# Designing an antibody Fv against a putative quinol monooxygenase

An aspartate in a target loop, ringed by arginines from the starting antibody, is the most distinctive residue of this site. The target is a putative quinol monooxygenase from Desulfosediminicola, possibly a single domain of it. All structures and binding outcomes here are computed, not measured.

Target: MNTVYVTATVKAKPGMEKSLARELSAVVPKVRSEKGCLRYDLHISTDDVSTFLFYEIWESKEALEAHAKAPTLTTLQEKIADMIVSGEVRTWSEMNILM

Starting Fv: VH: EVQLQQSGAELVRPGASVKLSCTASGFTYNFLLIHWVKQRPEQGLEWIGRIDLNSGKTRYAPKFQDKATITADTSSNTAYLQLSSLTSEDTAVYYCTRRDIFGDPGLRYWGQGTTLTVSS VL: DIQMTQTTSSLSASLGDRVTISCRASQDISKVLNWYQQKPDGTVKLLIYYASTLASGVPSRFSGSGSGTDYSLTISNLEQEDIATYFCQQDGSTLRTFGGGTKVEIK

Predicted complex (target, then binder):
């Protein structure tokens, strides 16, 4: 199994910052309880209070795929679809420095 | 990659109903909001509404609430637009289009369009 | 309802020209505005979102600007493939509305 690291960024529409933050915050404990979730942390940009970042660690690609289909995430996405300007999801592998 | 394939042209009589389809490929259950847009040559583009293919939850423009019904078949990643009580004002090209929540926003991917002609 | 107005329905320009297309909203839309290109064959693609951000794969000769109620799309160096109709669209939470379109033709 290869651990998957994820960054997910969303930018709120003007006037939607507090509503978006509330919806994003509400899912954090639920996602942290999902099988294979090793880390799920919500951040707000220091330079732009409308921009939020999830930093995530999943124990496998399969765990991430299950999360993507889980009711918690699909419900969140329906709720926020009209609150956001843009979003981006990237996946990462940790580089092995120890050789 | 992502493709939206729409059903073929329709020629129908006034008063009838029609059901247009839009099948999404190149992606799975995730993040699928399908929108419908009407285009008449002199009227430009009009947003009809949208459906979440996962939940079936819809939203409509007020102008289309009594004209259009948007449905989905999640197992085939297909959205449908049903138009009722057709008149000549319903003659148009109908596009399905997709919005990415975690990508370029707006209506990022467009189907090829379906021409509906309502004629006596 | 927020109405979007493109007062110029068509314009003619020469290859290489700088072309600017205007769009006005009936109220402040806070840059939540997109631009679309529709080719003569009916093909539609997103060019610009959030007033000024280029969508993926869009040539850098396209740019967007504006705030409040007044927005514009600029093509800095008109090419043959840019012959199309351009639509602005406000991307609101409950209703999305389009401008009437501006057709760009070659002189």
């Amino acid at each position: 199994m290869n651990t998957v690291y994820v960054t997910a960024t969303v930018k709120a529409k003007p006037g939607m910052e507090k509503s978006l933050a509330r919806e994003l915050s509400a899912v954090v404990p639920k996602v942290r309880s999902e099988k294979g979730c090793l880390r799920y942390d919500l951040h707000i940009s220091t330079d732009d209070v409308s921009t939020f970042l999830f930093y995530e660690i999943w124990e496998s690609k399969e765990a991430l795929e299950a999360h993507a289909k889980a009711p918690t995430l699909t419900t969140l996405q329906e709720k926020i679809a009209d609150m956001i300007v843009s979003g981006e999801v990237r996946t990462w592998s940790e580089m092995n420095i120890l050789m | 990659e992502v493709q939206l394939q729409q059903s073929g042209a329709e020629l129908v009589r006034p008063g009838a109903s029609v059901k247009l389809s839009c099948t999404a490929s190149g992606f799975t259950y995730n993040f699928l909001l399908i929108h419908w847009v009407k285009q008449r040559p002199e009227q430009g583009l009009e947003w009809i509404g949208r459906i979440d293919l996962n939940s079936g939850k819809t939203r409509y423009a007020p102008k289309f609430q009594d004209k259009a019904t948007i449905t989905a078949d999640t197992s085939s990643n297909t959205a449908y637009l049903q138009l009722s009580s057709l008149t000549s004002e319903d003659t148009a090209v109908y596009y399905c289009t997709r919005r990415d929540i975690f990508g370029d926003p707006g209506l990022r991917y467009w189907g090829q369009g379906t021409t509906l002609t309502v004629s006596s | 309802d927020i109405q979007m107005t493109q007062t110029t329905s068509s314009l003619s320009a020469s290859l290489g020209d700088r072309v600017t297309i205007s769009c006005r909203a009936s109220q402040d839309i806070s840059k939540v505005l997109n631009w679309y290109q529709q080719k003569p064959d009916g093909t539609v693609k997103l060019l610009i979102y959030y007033a000024s951000t280029l969508a993926s794969g869009v040539p850098s000769r396209f740019s967007g600007s504006g705030s409040g109620t007044d927005y514009s799309l600029t093509i800095s160096n008109l090419e043959q493939e840019d012959i199309a109709t351009y639509f602005c669209q406000q991307d609101g939470s409950t209703l999305r509305t389009f401008g009437g379109g501006t057709k760009v033709e070659i002189k």

Numbering is sequential along each chain. Binder residues carry VH or VL, and unprefixed residues are the target's.

That aspartate, D82, forms salt bridges with VH R50, R59 and R99 and VL R96. On a nearby helix, E78 pairs with VH R50 and K57. CDR-H3 spans this helix and the target's strands, with VH F102 against V10 and G87 to V89, while VL covers K11, K13, P14 and V85. The starting Fv serves as the first best design so far.

## Mutant 1

As a variant of the starting Fv, VL D91→S is a weaker predicted binder. This CDR-L3 residue hydrogen-bonds to K13 through its backbone, and with serine the complex cannot be modelled reliably. Serine has the same backbone, so the lost negative charge near the lysine may be what matters.

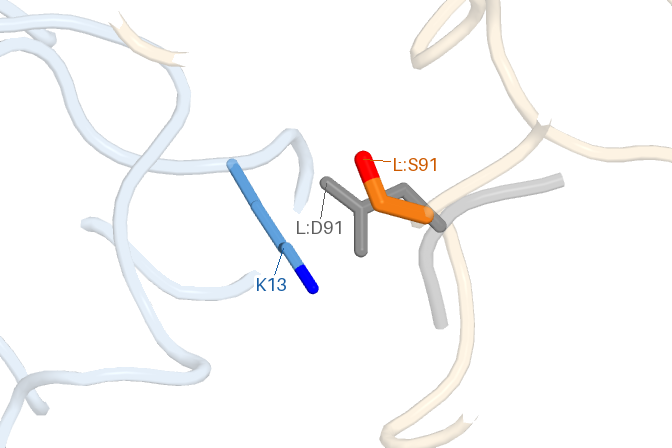
VL D91→S beside K13, with the old side chain gray, the new one orange and target residues blue. In every panel, a dashed line is a polar contact in that particular model; the text goes by what most predictions agree on, which may be fewer bonds.

## Mutant 2

If VH Y29→F, R50→H and G103→T are made, the Fv is expected to bind worse. VH Y29 only grazes K69, but VH R50 bridges E78 and D82, and VH G103 shares a backbone hydrogen bond with G87. The mutant has no reliable pose. Short, mostly neutral histidine is a plausible culprit, though no substitution is isolated.

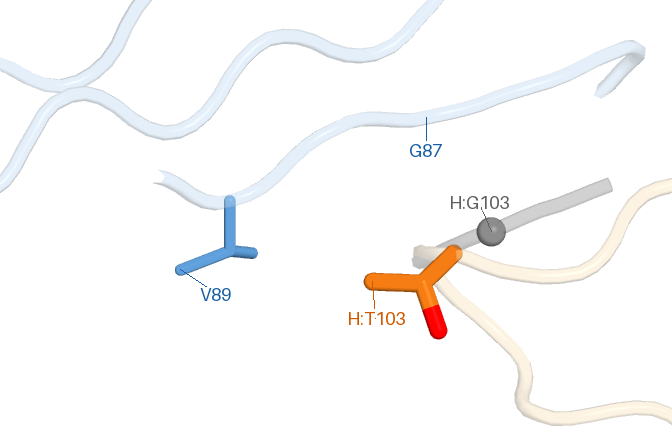
VH G103→T with target G87 and V89.

## Mutant 3

It would seem that VH Y29→R, I101→L and G103→S with VL G92→Y leave predicted affinity higher. VH R29 reaches V89, and VH L101 keeps isoleucine's contacts with Q77, A81 and I84. VH S103 loses the bond to G87, VL Y92 still only brushes K13, and VL T94 now meets D82. Extra packing may outweigh the lost bond. All four substitutions carry forward.

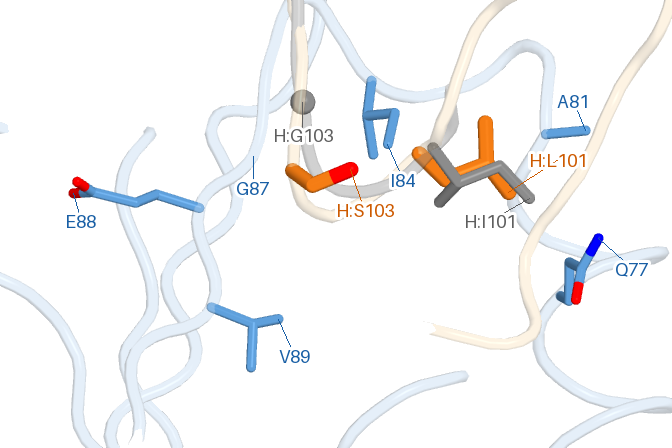
VH I101→L and G103→S with target Q77, A81, I84 and G87 to V89.

## Mutant 4

VH L32→S and R59→S with VL Y50→N merit a look, because they are predicted to impair binding severely. No trustworthy pose emerges. VH L32 has no stable target contact to lose, but serine cannot replace the salt bridge from VH R59 to D82, and asparagine lacks the ring that VL Y50 lays on K11 and V85.

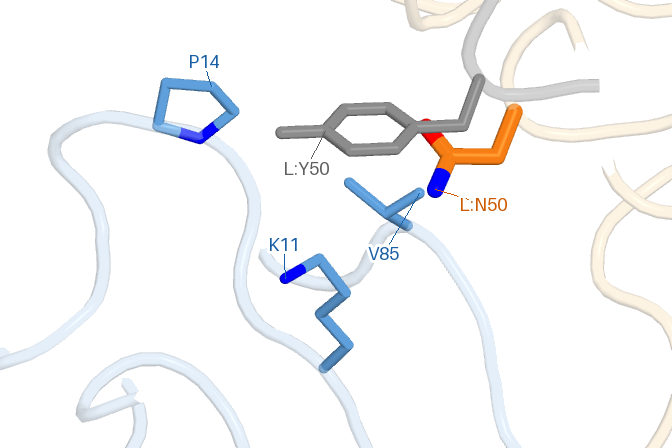
VL Y50→N with target K11, P14 and V85.

## Mutant 5

Predicted affinity for VH R59→N, R99→M, L101→F and S103→H is compromised. The VH 59 salt bridge to D82 goes, as does the VH 99 hydrogen bond to the I84 backbone. VH F101 trades Q77 and A81 for I80, VH H103 makes no lasting contact, and VH F102 leaves V10. Both lost charge and added bulk could contribute.

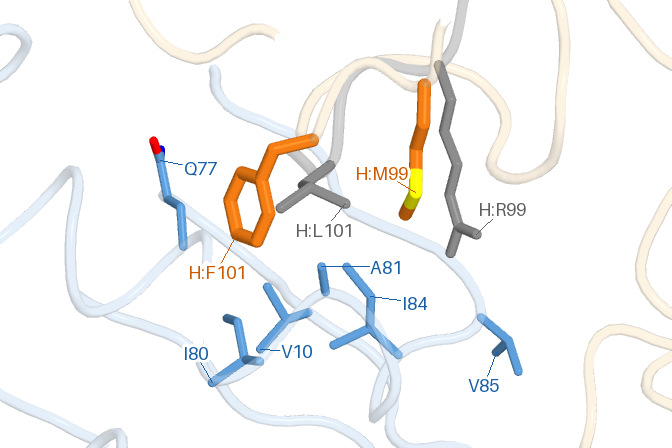
VH L101→F and R99→M with target V10, Q77, I80, A81, I84 and V85.

## Mutant 6

Compared with the best design so far, VH D52→V is a weaker binder in the model. The CDR-H2 aspartate rests against E78, whereas valine makes no consistent contact. Losing that packing may cost more here than removing a like charge gains.

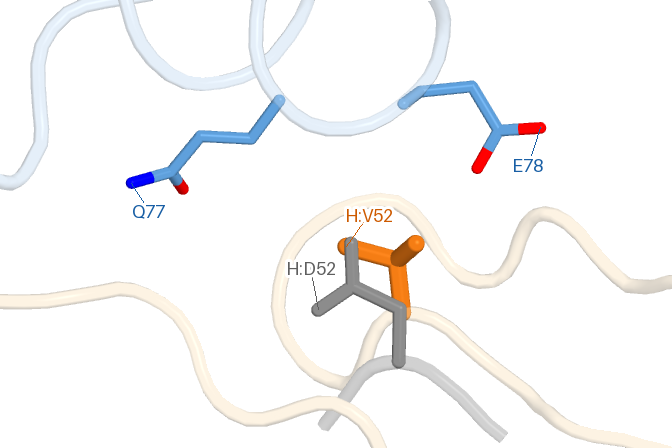
VH D52→V with target Q77 and E78.

## Mutant 7

With VH N30→D and VL Y50→I and D91→Y, the Fv is predicted to bind worse. VH D30 loses light contacts with A68, K69 and Q77, and VL I50 leaves K11 and only skims V85 and S86. VL Y91 keeps the backbone bond to K13 and adds packing and a hydrogen bond at V85, but VL R96 loses its salt bridge to D82. The new contacts apparently fail to compensate.

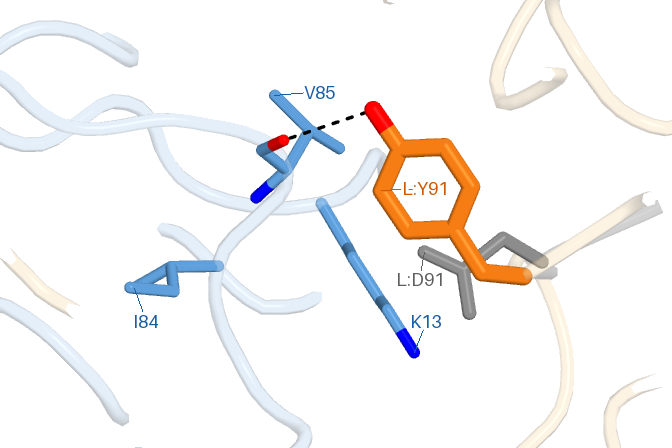
VL D91→Y with target K13, I84 and V85.

## Mutant 8

VH N54→A appears to leave computed affinity about where it was. Neither side chain at this CDR-H2 position holds onto the target, which fits the outcome. The best design so far keeps asparagine.

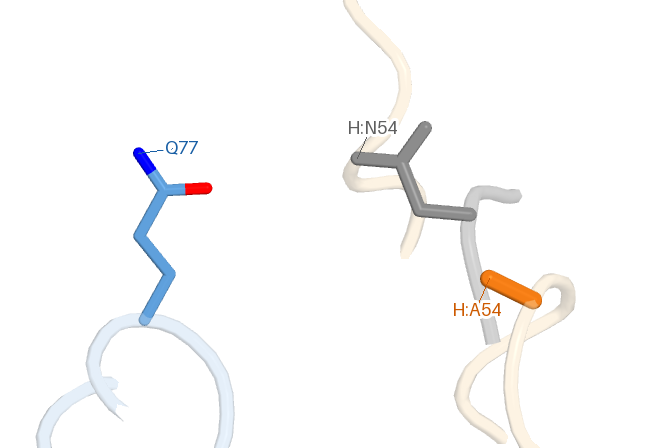
VH N54→A with target Q77.

## Mutant 9

VH R99→G with F102→M is worth a look, because it hardly moves predicted binding. Glycine gives up the hydrogen bond to I84. Flexible methionine keeps V10 and V89, adds G87 and E88, and bonds backbone to backbone with E88, as VH L101 now does with G87. Gains and losses may cancel, and neither substitution is kept.

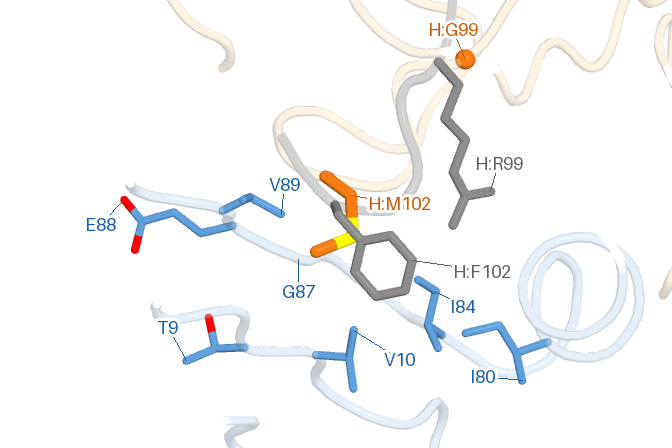
VH F102→M and R99→G with target T9, V10, I80, I84 and G87 to V89.

## Mutant 10

Modelled affinity for VH N54→A with VL S30→R and T94→S is improved. VL 30 still lies on P14, VL 94 still lies on D82, and VH 54 stays clear of the target, so the contacts do not explain the gain. VH N54→A alone is neutral, which hints at a VL contribution. All three carry forward.

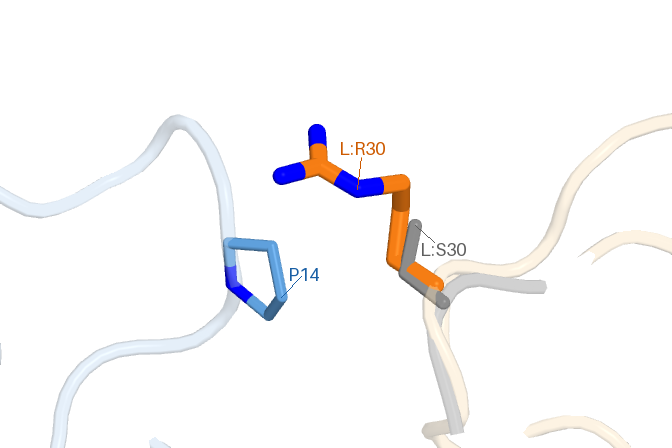
VL S30→R with target P14.

## Mutant 11

As a variant of the best design so far, VL V32→M is a poorer predicted binder. Valine in CDR-L1 touches P14, while methionine also reaches K13 and V85. More contact is not necessarily a better fit, and the longer side chain may crowd this spot.

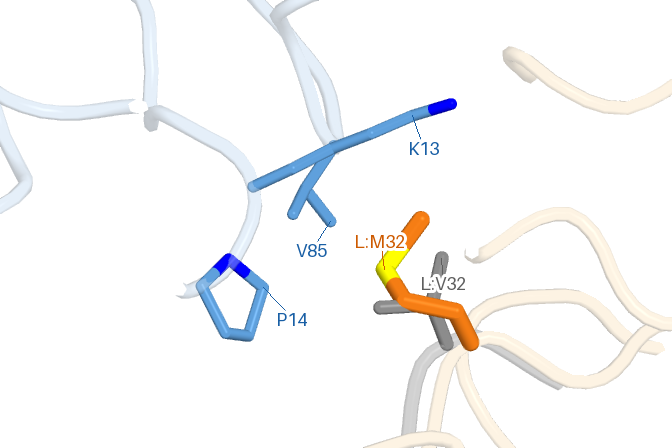
VL V32→M with target K13, P14 and V85.

## Mutant 12

If VH F31→L and F102→T and VL V32→L are made, binding is expected to be far worse. VH L31 swaps E78 for T74 and gains a backbone bond to Q77. VH T102 retains only V89, probably being too short for V10. VL L32 shifts from P14 to K13 and V85, and VL D91 loses a salt bridge to K13. The blame may be shared.

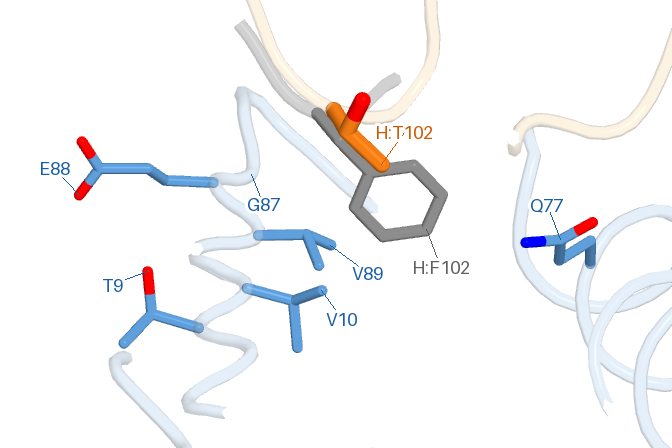
VH F102→T with target T9, V10, Q77 and G87 to V89.

## Mutant 13

On the current background, VH D52→V would seem to leave predicted affinity higher. Valine packs against Q77 as well as E78. VH N30 gains a backbone bond to Q77, VH F31 moves from E78 to L73, and VH F102 reaches I80, although VH R50 and R99 lose their links to E78 and A81.

The substitution is kept. Its opposite outcome in mutant 6 suggests that valine's fit depends on the changes from mutant 10, perhaps the nearby VH A54.

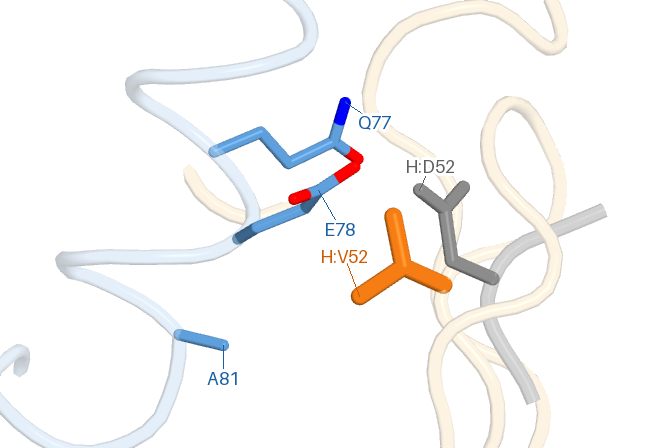
VH D52→V with target Q77, E78 and A81.

## Mutant 14

VH N30→I, S55→P and R59→T with VL V32→G deserve a look, because they sharply weaken modelled binding. VH 30 loses its hold on A68, K69 and Q77, and VH P55 stays against E78 without serine's hydrogen bond. VH T59 gives up D82, and VL G32 leaves P14 and V85. VH L101 gains I80, apparently too little to offset such widespread losses.

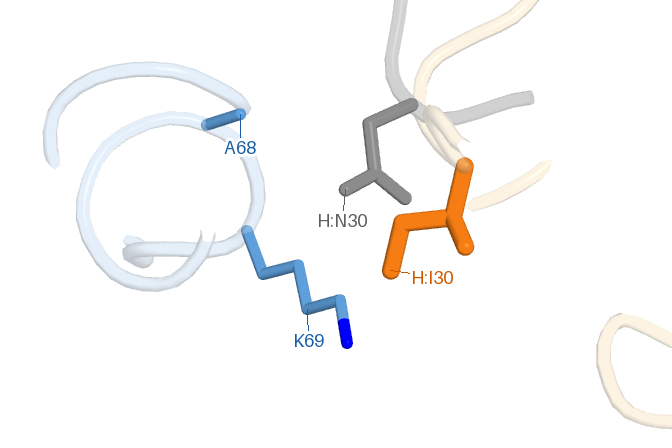
VH N30→I with target A68 and K69.

## Mutant 15

Predicted affinity for VH K57→I with F102→M is compromised. Isoleucine still touches E78, and VH R50 regains its salt bridge there. Methionine keeps V10, V89 and the backbone bond to E88, but not I80. Removing a positive charge beside E78 may be the cost, though the pair is not separated.

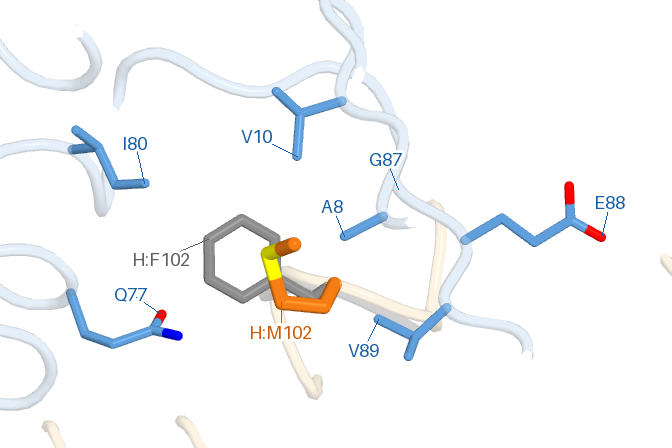
VH F102→M with target A8, V10, Q77, I80 and G87 to V89.

## Mutant 16

Against the best design so far, VH L32→S and L33→Y with VL R30→F and Y92→E give a much weaker predicted binder. VH S32 loses a backbone bond to Q77, while VH Y33 gains a bond to Q77 and packs on it and A81. VH L101 shifts from A81 to I80, and VH F102 loses I80 and its bond to E88, so tyrosine may be displacing CDR-H3. Contacts at the VL positions are unchanged.

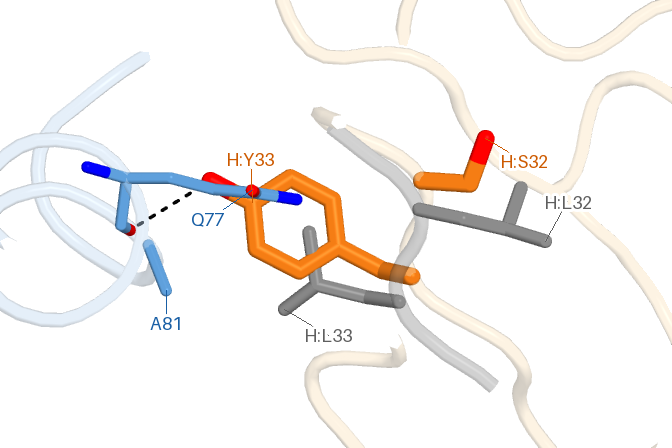
VH L33→Y and L32→S with target Q77 and A81.

## Mutant 17

If VH T58→A and F102→M are made, the Fv is predicted to bind better. VH 58 stays off the target. Methionine covers V10 and G87 to V89, giving up I80 and the bond to E88. VH L101 and S103 form backbone bonds with G87 and VH P105 gains V85, while VH R99 loses I84 and VL Y50 loses K11.

Closer pairing with the strand may explain the gain, but methionine is never tested alone and its outcome varies with its partner. Both substitutions are kept.

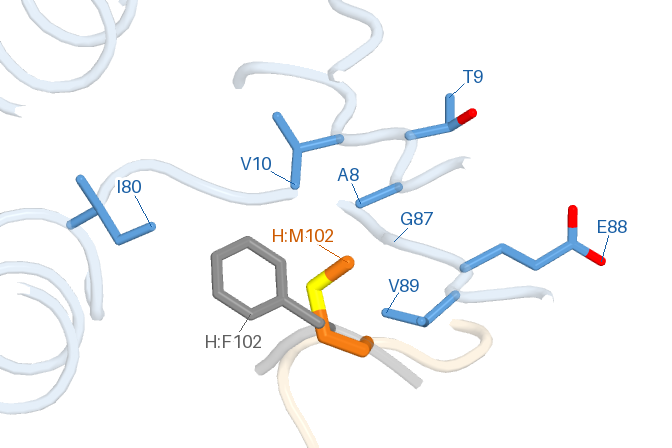
VH F102→M with target A8 to V10, I80 and G87 to V89.

## The final design

Mutant 17 is the overall best, with a confidently modelled interface and far better predicted binding than the start. It carries VH Y29→R, D52→V, N54→A, T58→A, I101→L, F102→M and G103→S, and VL S30→R, G92→Y and T94→S.

Final Fv: VH: EVQLQQSGAELVRPGASVKLSCTASGFTRNFLLIHWVKQRPEQGLEWIGRIVLASGKARYAPKFQDKATITADTSSNTAYLQLSSLTSEDTAVYYCTRRDLMSDPGLRYWGQGTTLTVSS VL: DIQMTQTTSSLSASLGDRVTISCRASQDIRKVLNWYQQKPDGTVKLLIYYASTLASGVPSRFSGSGSGTDYSLTISNLEQEDIATYFCQQDYSSLRTFGGGTKVEIK

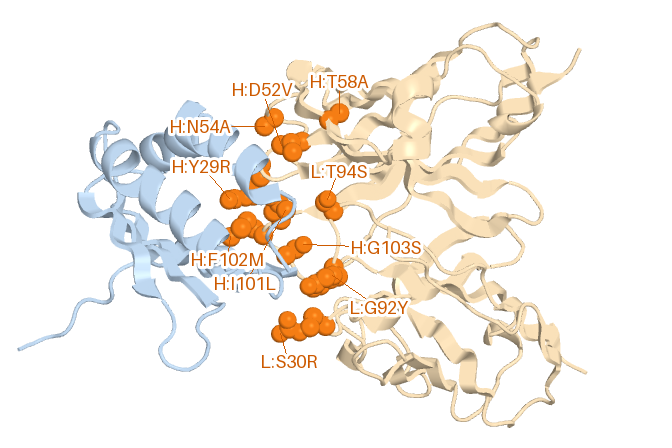
The final complex, with the target pale blue, the binder pale orange and changed side chains as orange spheres.

## What the target wants

The predictions favor positive charge around E78 and D82, supplied by VH R50, K57 and R59 and VL R96. They favor a long hydrophobic side chain, methionine or phenylalanine, at VH 102 against V10 and V89, flanked by VH L101 and S103 pairing with the G87 backbone. Along the helices, the preferred design offers VH N30 for hydrogen bonding, VH F31 for packing and, in the right background, VH V52. Near K13 and P14, it keeps acidic VL D91 and compact VL V32.

Single substitutions argue against serine at VL 91 and methionine at VL 32. Combined mutants, less decisively, argue against removing VH R59, shortening VH 102, enlarging VH 33, or replacing VH L32 or VL Y50. Avoid judging a substitution by added contacts alone, or assuming that its predicted effect holds in another background.